Changing a nanobody against an HPt domain-containing protein

The target is an HPt domain-containing protein from Gammaproteobacteria bacterium RIFCSPLOWO2_02_FULL_56_15.

Target sequence: MSNSKIPVTIDIDLEDLIPGFLTNRGKDLGTLRNALECSDFPVMQSIGHSLKGVGGGYGFDRMSEIGAAIENAARIKNVEQLKELIENYSDYLTRVEVRFE

Starting nanobody, numbered sequentially rather than by an antibody scheme: QVQLVESGGGLVQAGGSLTLSCVASGRTRRLKVMGWFRQAPGKEREFVAAISRSDGSTNYADSVKGRFTISRDDAKNTVYLQMNSLKPEETAVYYCAAMHLDVDPSNQYNYDYWGQGTQVTVSS

Predicted structure:
Amino acid sequence: MSNSKIPVTIDIDLEDLIPGFLTNRGKDLGTLRNALECSDFPVMQSIGHSLKGVGGGYGFDRMSEIGAAIENAARIKNVEQLKELIENYSDYLTRVEVRFE
Amino acid sequence: QVQLVESGGGLVQAGGSLTLSCVASGRTRRLKVMGWFRQAPGKEREFVAAISRSDGSTNYADSVKGRFTISRDDAKNTVYLQMNSLKPEETAVYYCAAMHLDVDPSNQYNYDYWGQGTQVTVSS
């Protein structure tokens, strides 16, 4: 049972940006799912690259790792791995718990 | 908090030119990229151009390369979009956007702040 939360500590100065940031990450998930359905590997590679950057930049390290993995899997057109990674990303978004300091 | 205010929109004949401006105010020191998007009626918002504050590099949508130029004035916290040889299909609301990270500037979901937009109408 994976009800556990994934804590992420973010600079308090960024607090106002986080709700929009997470909403936009949900938009990225939608784009990934559509691209997978359409076998659009360039789009998945681009989104993976973007998640690596924005995740790392804001301190969402696990998001950055998932993004990098999606980018790599899309580059080699590994559909089975992409399905798993997109599901992992979806699960991560439901479990992340942001804390500010 | 950052506020973005666009100006310079209006009506112009096809083949004409306009310059859009976007003034950023508030906590602008950490902004890394500013750019422009546009949304025509009934269409999705699309990337137009962006400029990086760190190295001045620019990115353009293919449809505007050679006709549009983005530039900045750091002293005024302002970016400009010079639009030449305007076409009727470029009629849209043009939005200024800004983000704290220097990542893919063509992905609208990477941007942290958005202006209210300025209307550009290109008559045939």

Every structure and every effect of a change described here comes from computational prediction, not from measurement.

1. Does changing D to W's smaller aromatic cousin, Y, at position 100 + 12, that is D to Y at position 112, make the nanobody a better binder? No, it is predicted to be a poorer one. D112, in the CDR3 loop, rests against target L17 and hydrogen-bonds to target Y58. With tyrosine, no reliable binding pose emerges, perhaps because the ring cannot fit where the short carboxylate does. The starting sequence remains the working design.

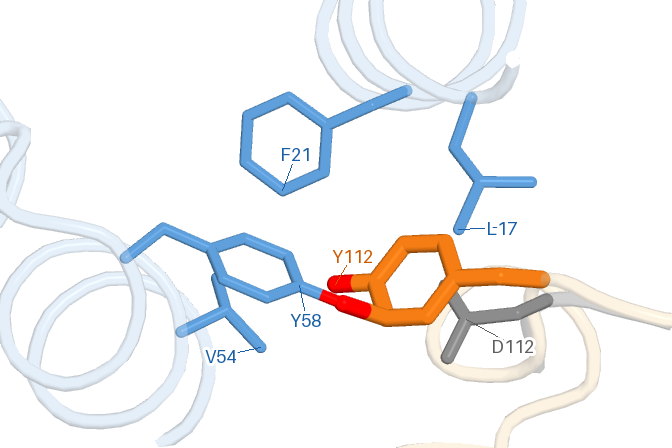
D to Y at position 112, with the old side chain in gray, the new one in orange and target L17, F21, V54 and Y58 in blue. Throughout, dashed lines are the polar contacts of just the one model drawn; the text counts only contacts that most of the models share.

2. What should L to Y at position 101 do to binding? Probably weaken it. This CDR3 leucine lies against target V54, G57 and Y58, and the tyrosine version cannot be placed with confidence. Glycine leaves a helix surface exposed, and that patch may suit a compact, greasy side chain better than a long polar-tipped ring.

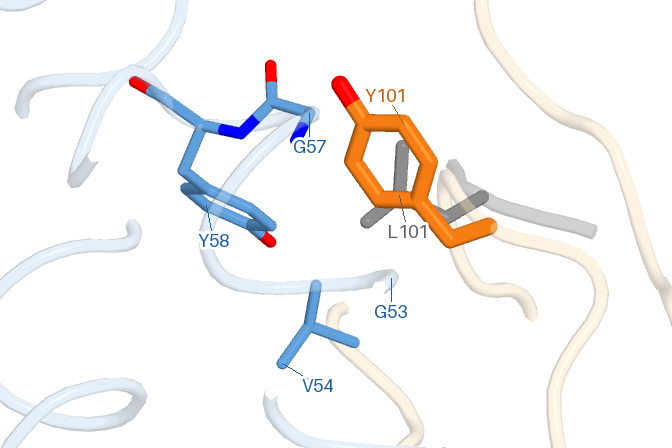
L to Y at position 101, beside target G53, V54, G57 and Y58.

3. If we change Y to K at position 109, should the binder improve? No, expect a decline. Y109 in CDR3 touches target N24 and K27, while its backbone hydrogen-bonds to target N24 and R25. The lysine design has no dependable pose, possibly because it brings positive charge near the target's R25 and K27.

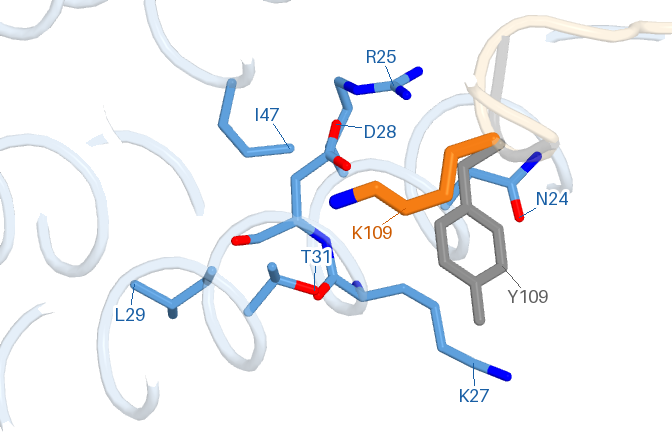
Y to K at position 109, overlaid on the earlier pose near target N24, R25, K27 and D28.

4. Is Y to N at position 109, together with N to H at position 110, likely to harm binding? Yes, harm is predicted. The pair alters both the tyrosine beside target N24 and K27 and the asparagine that hydrogen-bonds to target S50. The resulting pose is uncertain, and neither change can be blamed alone.

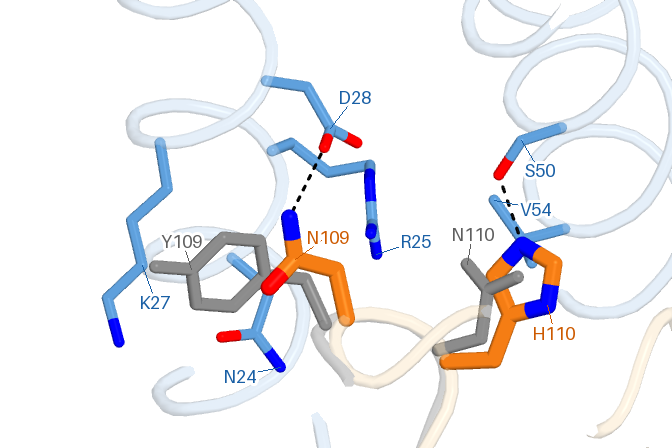
Y to N at position 109 and N to H at position 110, with target N24, K27 and S50.

5. What is the expected outcome of H to E at position 100 with D to V at position 112? Probably diminished binding. Both original CDR3 residues lean on target L17, and the new design finds no convincing placement. Glutamate puts a charge beside that leucine, and valine cannot reproduce aspartate's side-chain hydrogen bonding, so either could contribute.

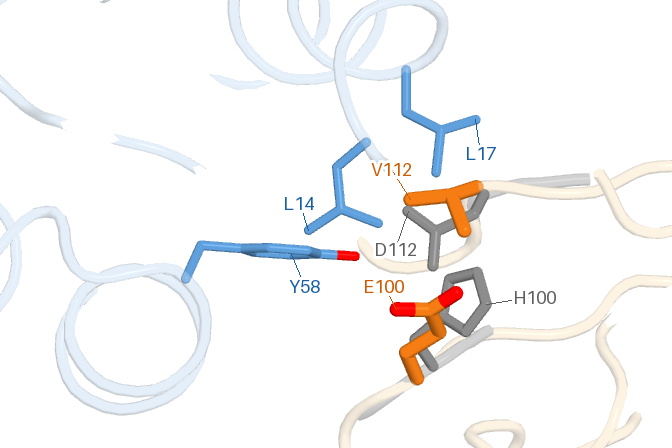
H to E at position 100 and D to V at position 112, near target L14, L17 and Y58.

6. Does V to W at position 103 give a better binder than the working design? No, they are predicted to be on par. In CDR3, valine covers target G53 and V54. Tryptophan spreads across target H49, S50, K52 and G53, hydrogen-bonding to the backbone of the first two. Binder N107 also gains a bond to target S50, and binder N110 reaches target V54. The broader contact brings no evident benefit, so valine stays.

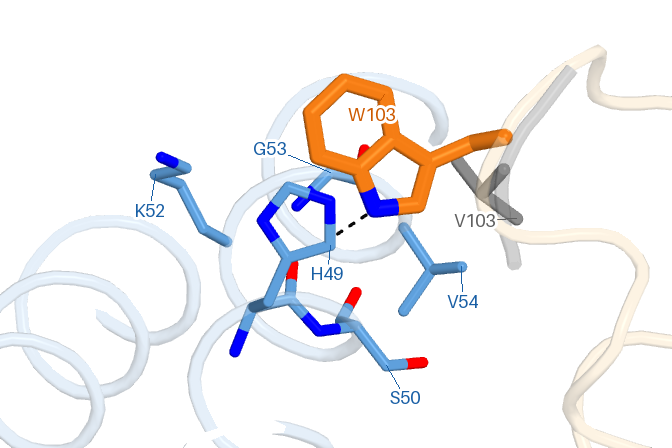
V to W at position 103, against target H49, S50, K52, G53 and V54.

7. What would we expect Y to Q at position 109 to do to binding strength? Probably nothing. Glutamine keeps the backbone bonds to target N24 and R25 and still touches target K27, while binder D104 and N107 gain bonds to target S50. The ring seems dispensable in this pose, but with no advantage to the swap, tyrosine is kept.

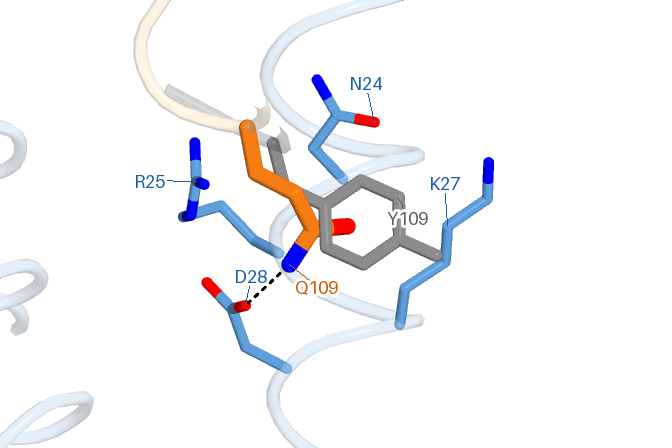
Y to Q at position 109, beside target N24, R25, K27 and D28.

8. Is Y to H at position 109, paired with D to I at position 112, likely to hurt? Yes, poorer binding is expected. Isoleucine has no polar group to replace the aspartate's bond to target Y58, and histidine changes the ring beside target N24 and K27. No trustworthy pose results, and the two effects cannot be separated.

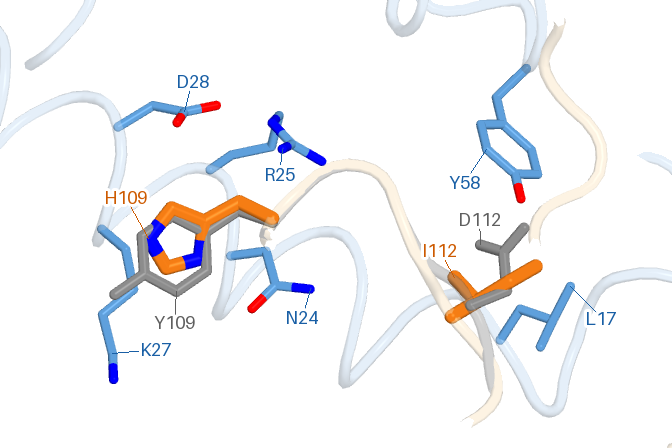
Y to H at position 109 and D to I at position 112, overlaid on the earlier pose near target L17, N24, K27 and Y58.

9. If we introduce H to N at position 100, should the binder improve? Yes, improvement is expected. Histidine rests on target L17, whereas asparagine hydrogen-bonds to target Y58. A small neutral amide plausibly makes a better partner for that tyrosine. This becomes the working design.

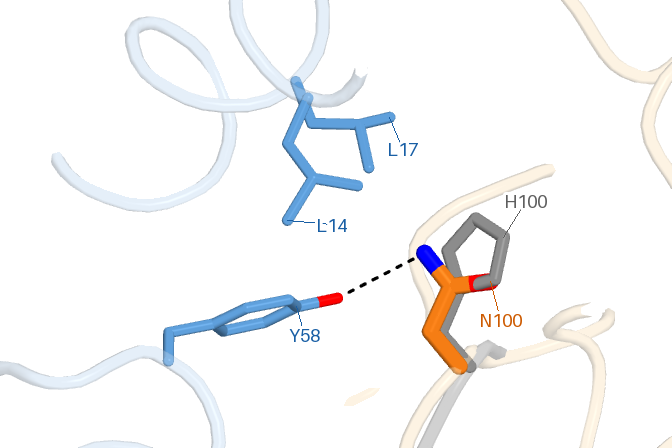
H to N at position 100, with target L14, L17 and Y58.

10. What should we expect from R to W at position 27 with N to L at position 107? Probably diminished binding. Binder R27, in CDR1, forms a salt bridge with target D13, while tryptophan makes no lasting contact. In CDR3, position 107 only grazes the target around S50 with either residue. The lost salt bridge is a plausible cause, though it is not tested alone.

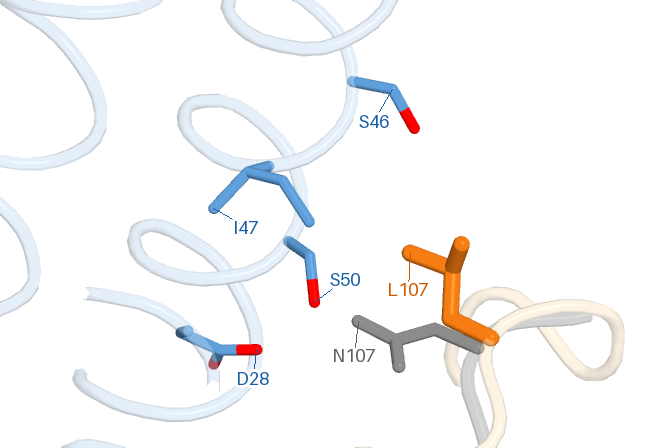
N to L at position 107, near target D28, S46, I47 and S50.

11. Is the design with Y to D at position 109 a better binder? No, it is predicted to be far poorer. Tyrosine's contacts with target N24, R25 and K27 give way to an unresolved pose. Since glutamine is tolerated and lysine is not, charge of either sign may be unwelcome here.

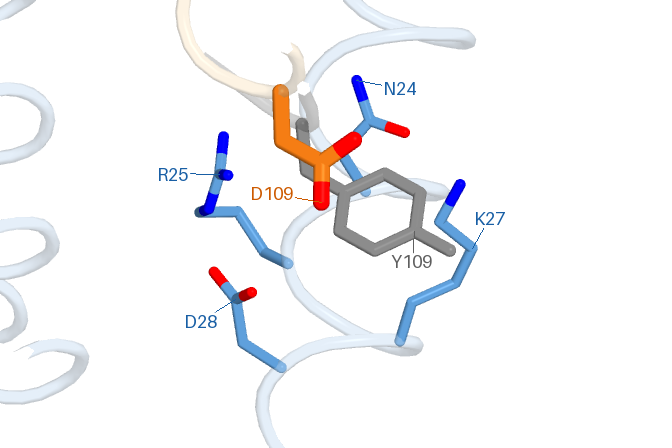
Y to D at position 109, beside target N24, R25, K27 and D28.

12. How should N to F at position 100 affect binding? The prediction is that it weakens greatly. Phenylalanine settles against target L14 and L17 but gives up the hydrogen bond to target Y58. With asparagine also ahead of histidine, a small polar group appears more useful here than a ring on the leucines.

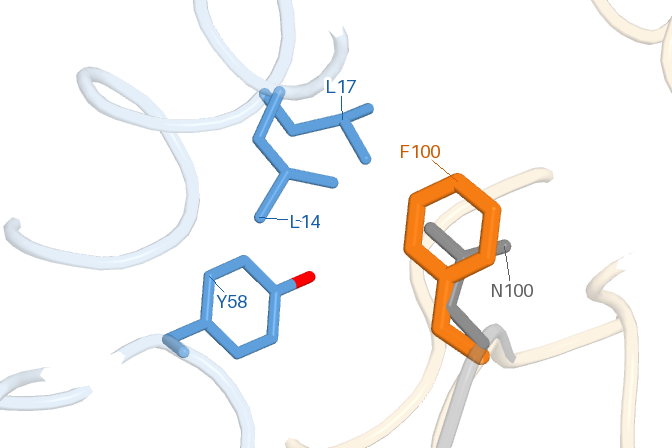
N to F at position 100, with target L14, L17 and Y58.

13. If we change N to Y at position 110, should the binder improve? Yes, a gain is expected. Asparagine bonds to target S50 and touches target V54. Tyrosine lies against both, extends to target R25 and D28, and hydrogen-bonds to that aspartate. Binder V103 and D104 also pick up contacts with target S50. The ring's longer reach may help by bridging two helices, and Y110 joins the working design.

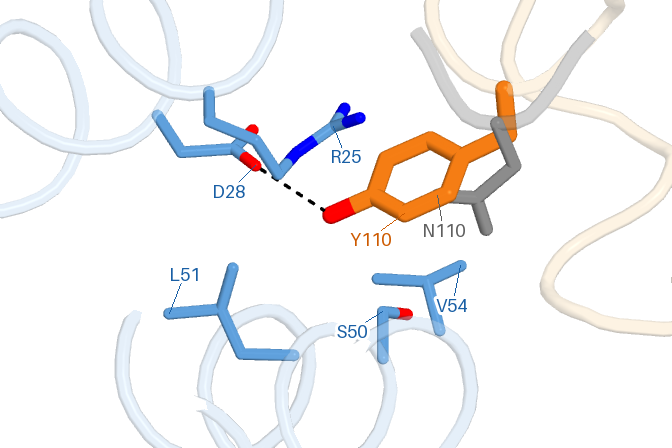
N to Y at position 110, among target R25, D28, S50, L51 and V54.

14. Is L to Q at position 101, with D to Y at position 104, likely to harm binding? Yes, a large loss is predicted, with no clear pose. Glutamine brings polarity to the leucine's patch on target V54, G57 and Y58, and tyrosine replaces a CDR3 aspartate that bonds to target S50. Either or both could be responsible.

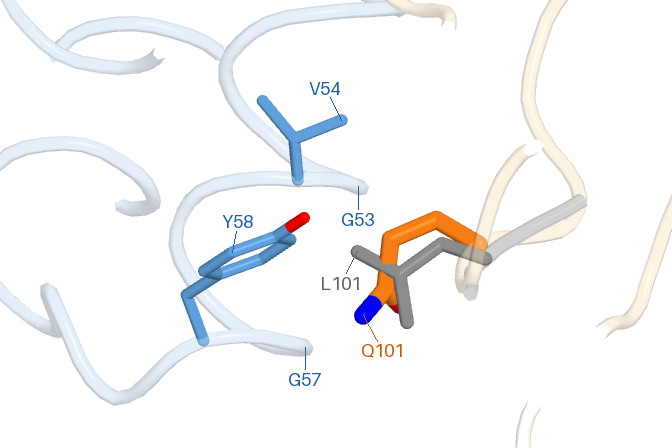
L to Q at position 101, beside target G53, V54, G57 and Y58.

15. What is the expected outcome of D to L at position 104 alone? Probably much diminished binding. Leucine's side chain cannot make the hydrogen bond to target S50, and the nanobody is no longer reliably placed. The aspartate may matter for that bond, for the loop's shape, or both.

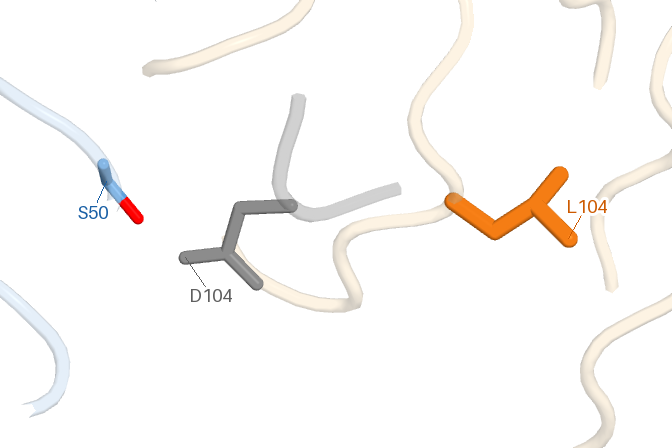
D to L at position 104, overlaid on the earlier pose beside target S50.

16. Does D to P at position 102, with Y to S at position 110, make a better binder? Yes, it is predicted to, and both changes are carried forward. Position 102 in CDR3 has no consistent target contact before or after. Serine trades tyrosine's broad contacts for backbone and side-chain hydrogen bonds to target S50, and the pose shifts. Binder R27 and R30 gain salt bridges to target D16, and R30 bonds to the backbone of target D13 while leaving target L14. Binder N100 and V103 stop resting on target Y58 and S50, respectively. Proline may stiffen the loop and serine may let it reseat, but neither earns the credit alone.

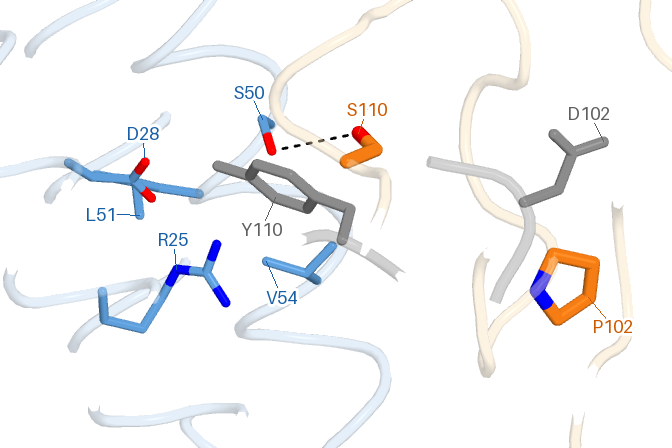
D to P at position 102 and Y to S at position 110, with target R25, D28, S50 and V54.

17. What would R to W at position 53, with S to D at position 110, do to binding? It is expected to weaken it sharply. Position 53, in CDR2, makes no steady contact with either residue. Aspartate keeps one hydrogen bond to target S50 but loses serine's backbone bond. The pose moves again, breaking both salt bridges to target D16 as binder R30 turns to target D11 and L14. That rearrangement may explain the loss, though which change drives it is unclear.

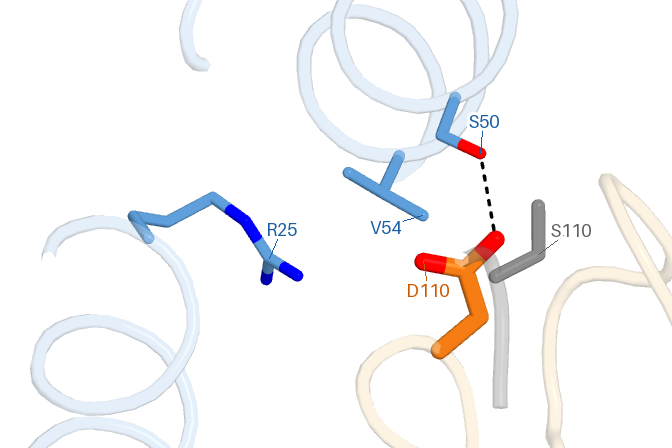
S to D at position 110, near target R25, S50 and V54.

18. If we combine L to A at position 101 with S to D at position 110, should the binder improve? No, expect a steep decline. Alanine is probably too short to cover target G57 and Y58 as leucine does, and aspartate adds charge where serine bonds to target S50. No credible pose remains. Both designs carrying D110 fare badly, but neither isolates it.

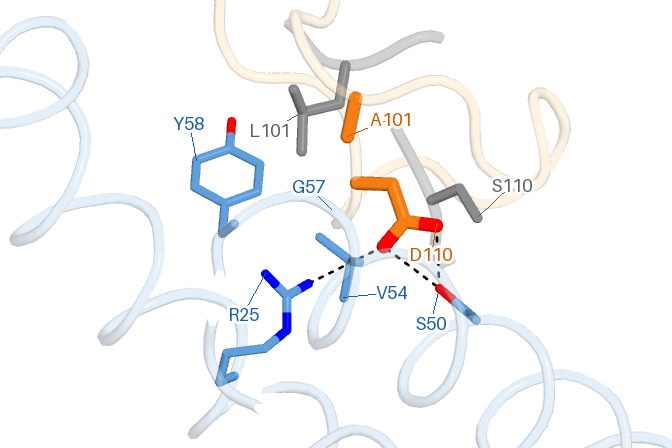
L to A at position 101 and S to D at position 110, with target S50, V54, G57 and Y58.

19. Is Y to D at position 109 likely to harm the current working design? Yes, predicted binding falls a long way. Tyrosine now lies against target S46 and I47, with its backbone bonded to target S50, while the aspartate version has no settled pose. A short charged group is probably a poor substitute against isoleucine.

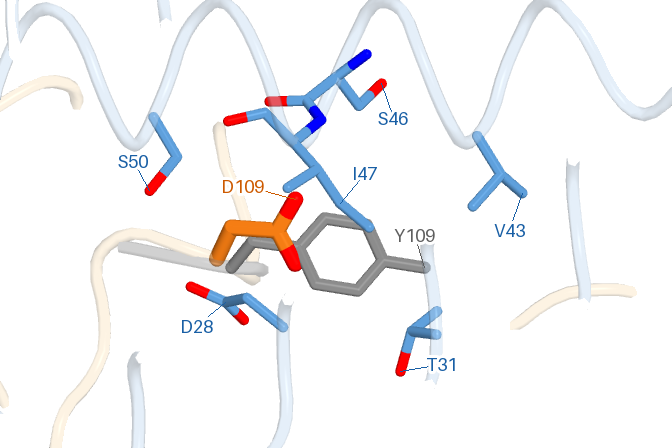
Y to D at position 109, overlaid on the earlier pose near target V43, S46, I47 and S50.

The best overall is design 16, with a confidently modelled interface and far better predicted binding than the start. It carries H to N at position 100, D to P at position 102 and N to S at position 110.

Final sequence: QVQLVESGGGLVQAGGSLTLSCVASGRTRRLKVMGWFRQAPGKEREFVAAISRSDGSTNYADSVKGRFTISRDDAKNTVYLQMNSLKPEETAVYYCAAMNLPVDPSNQYSYDYWGQGTQVTVSS

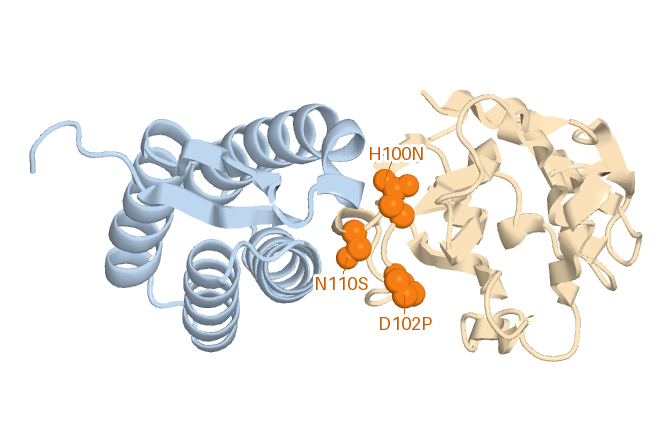
The final complex, with the target in pale blue, the binder in pale orange and the side chains that differ from the start as orange spheres.

The predictions favor a binder whose CDR3 covers the target's helical surface from S46 to Y58. Leucine suits binder position 101, over target G57 and Y58, and position 103 takes a hydrophobic residue near target G53, with valine and tryptophan on par in the starting design. Position 100 favors a small neutral amide, although it ends up against target L17 rather than bonded to Y58. Position 109 favors an uncharged residue: tyrosine or, in the earlier pose, glutamine. Position 110 does well with a neutral hydroxyl, either tyrosine reaching target D28 or, better still when paired with binder P102, serine bonding to target S50. Binder R27 and R30 supply positive charge for target D16, and the aspartates at binder positions 104 and 112 are worth keeping.

The same predictions argue against charge at binder position 109, phenylalanine at 100, tyrosine at 101 or 112, leucine at 104 and, less certainly, aspartate at 110. Extra contact area alone does not reliably improve predicted binding to this target.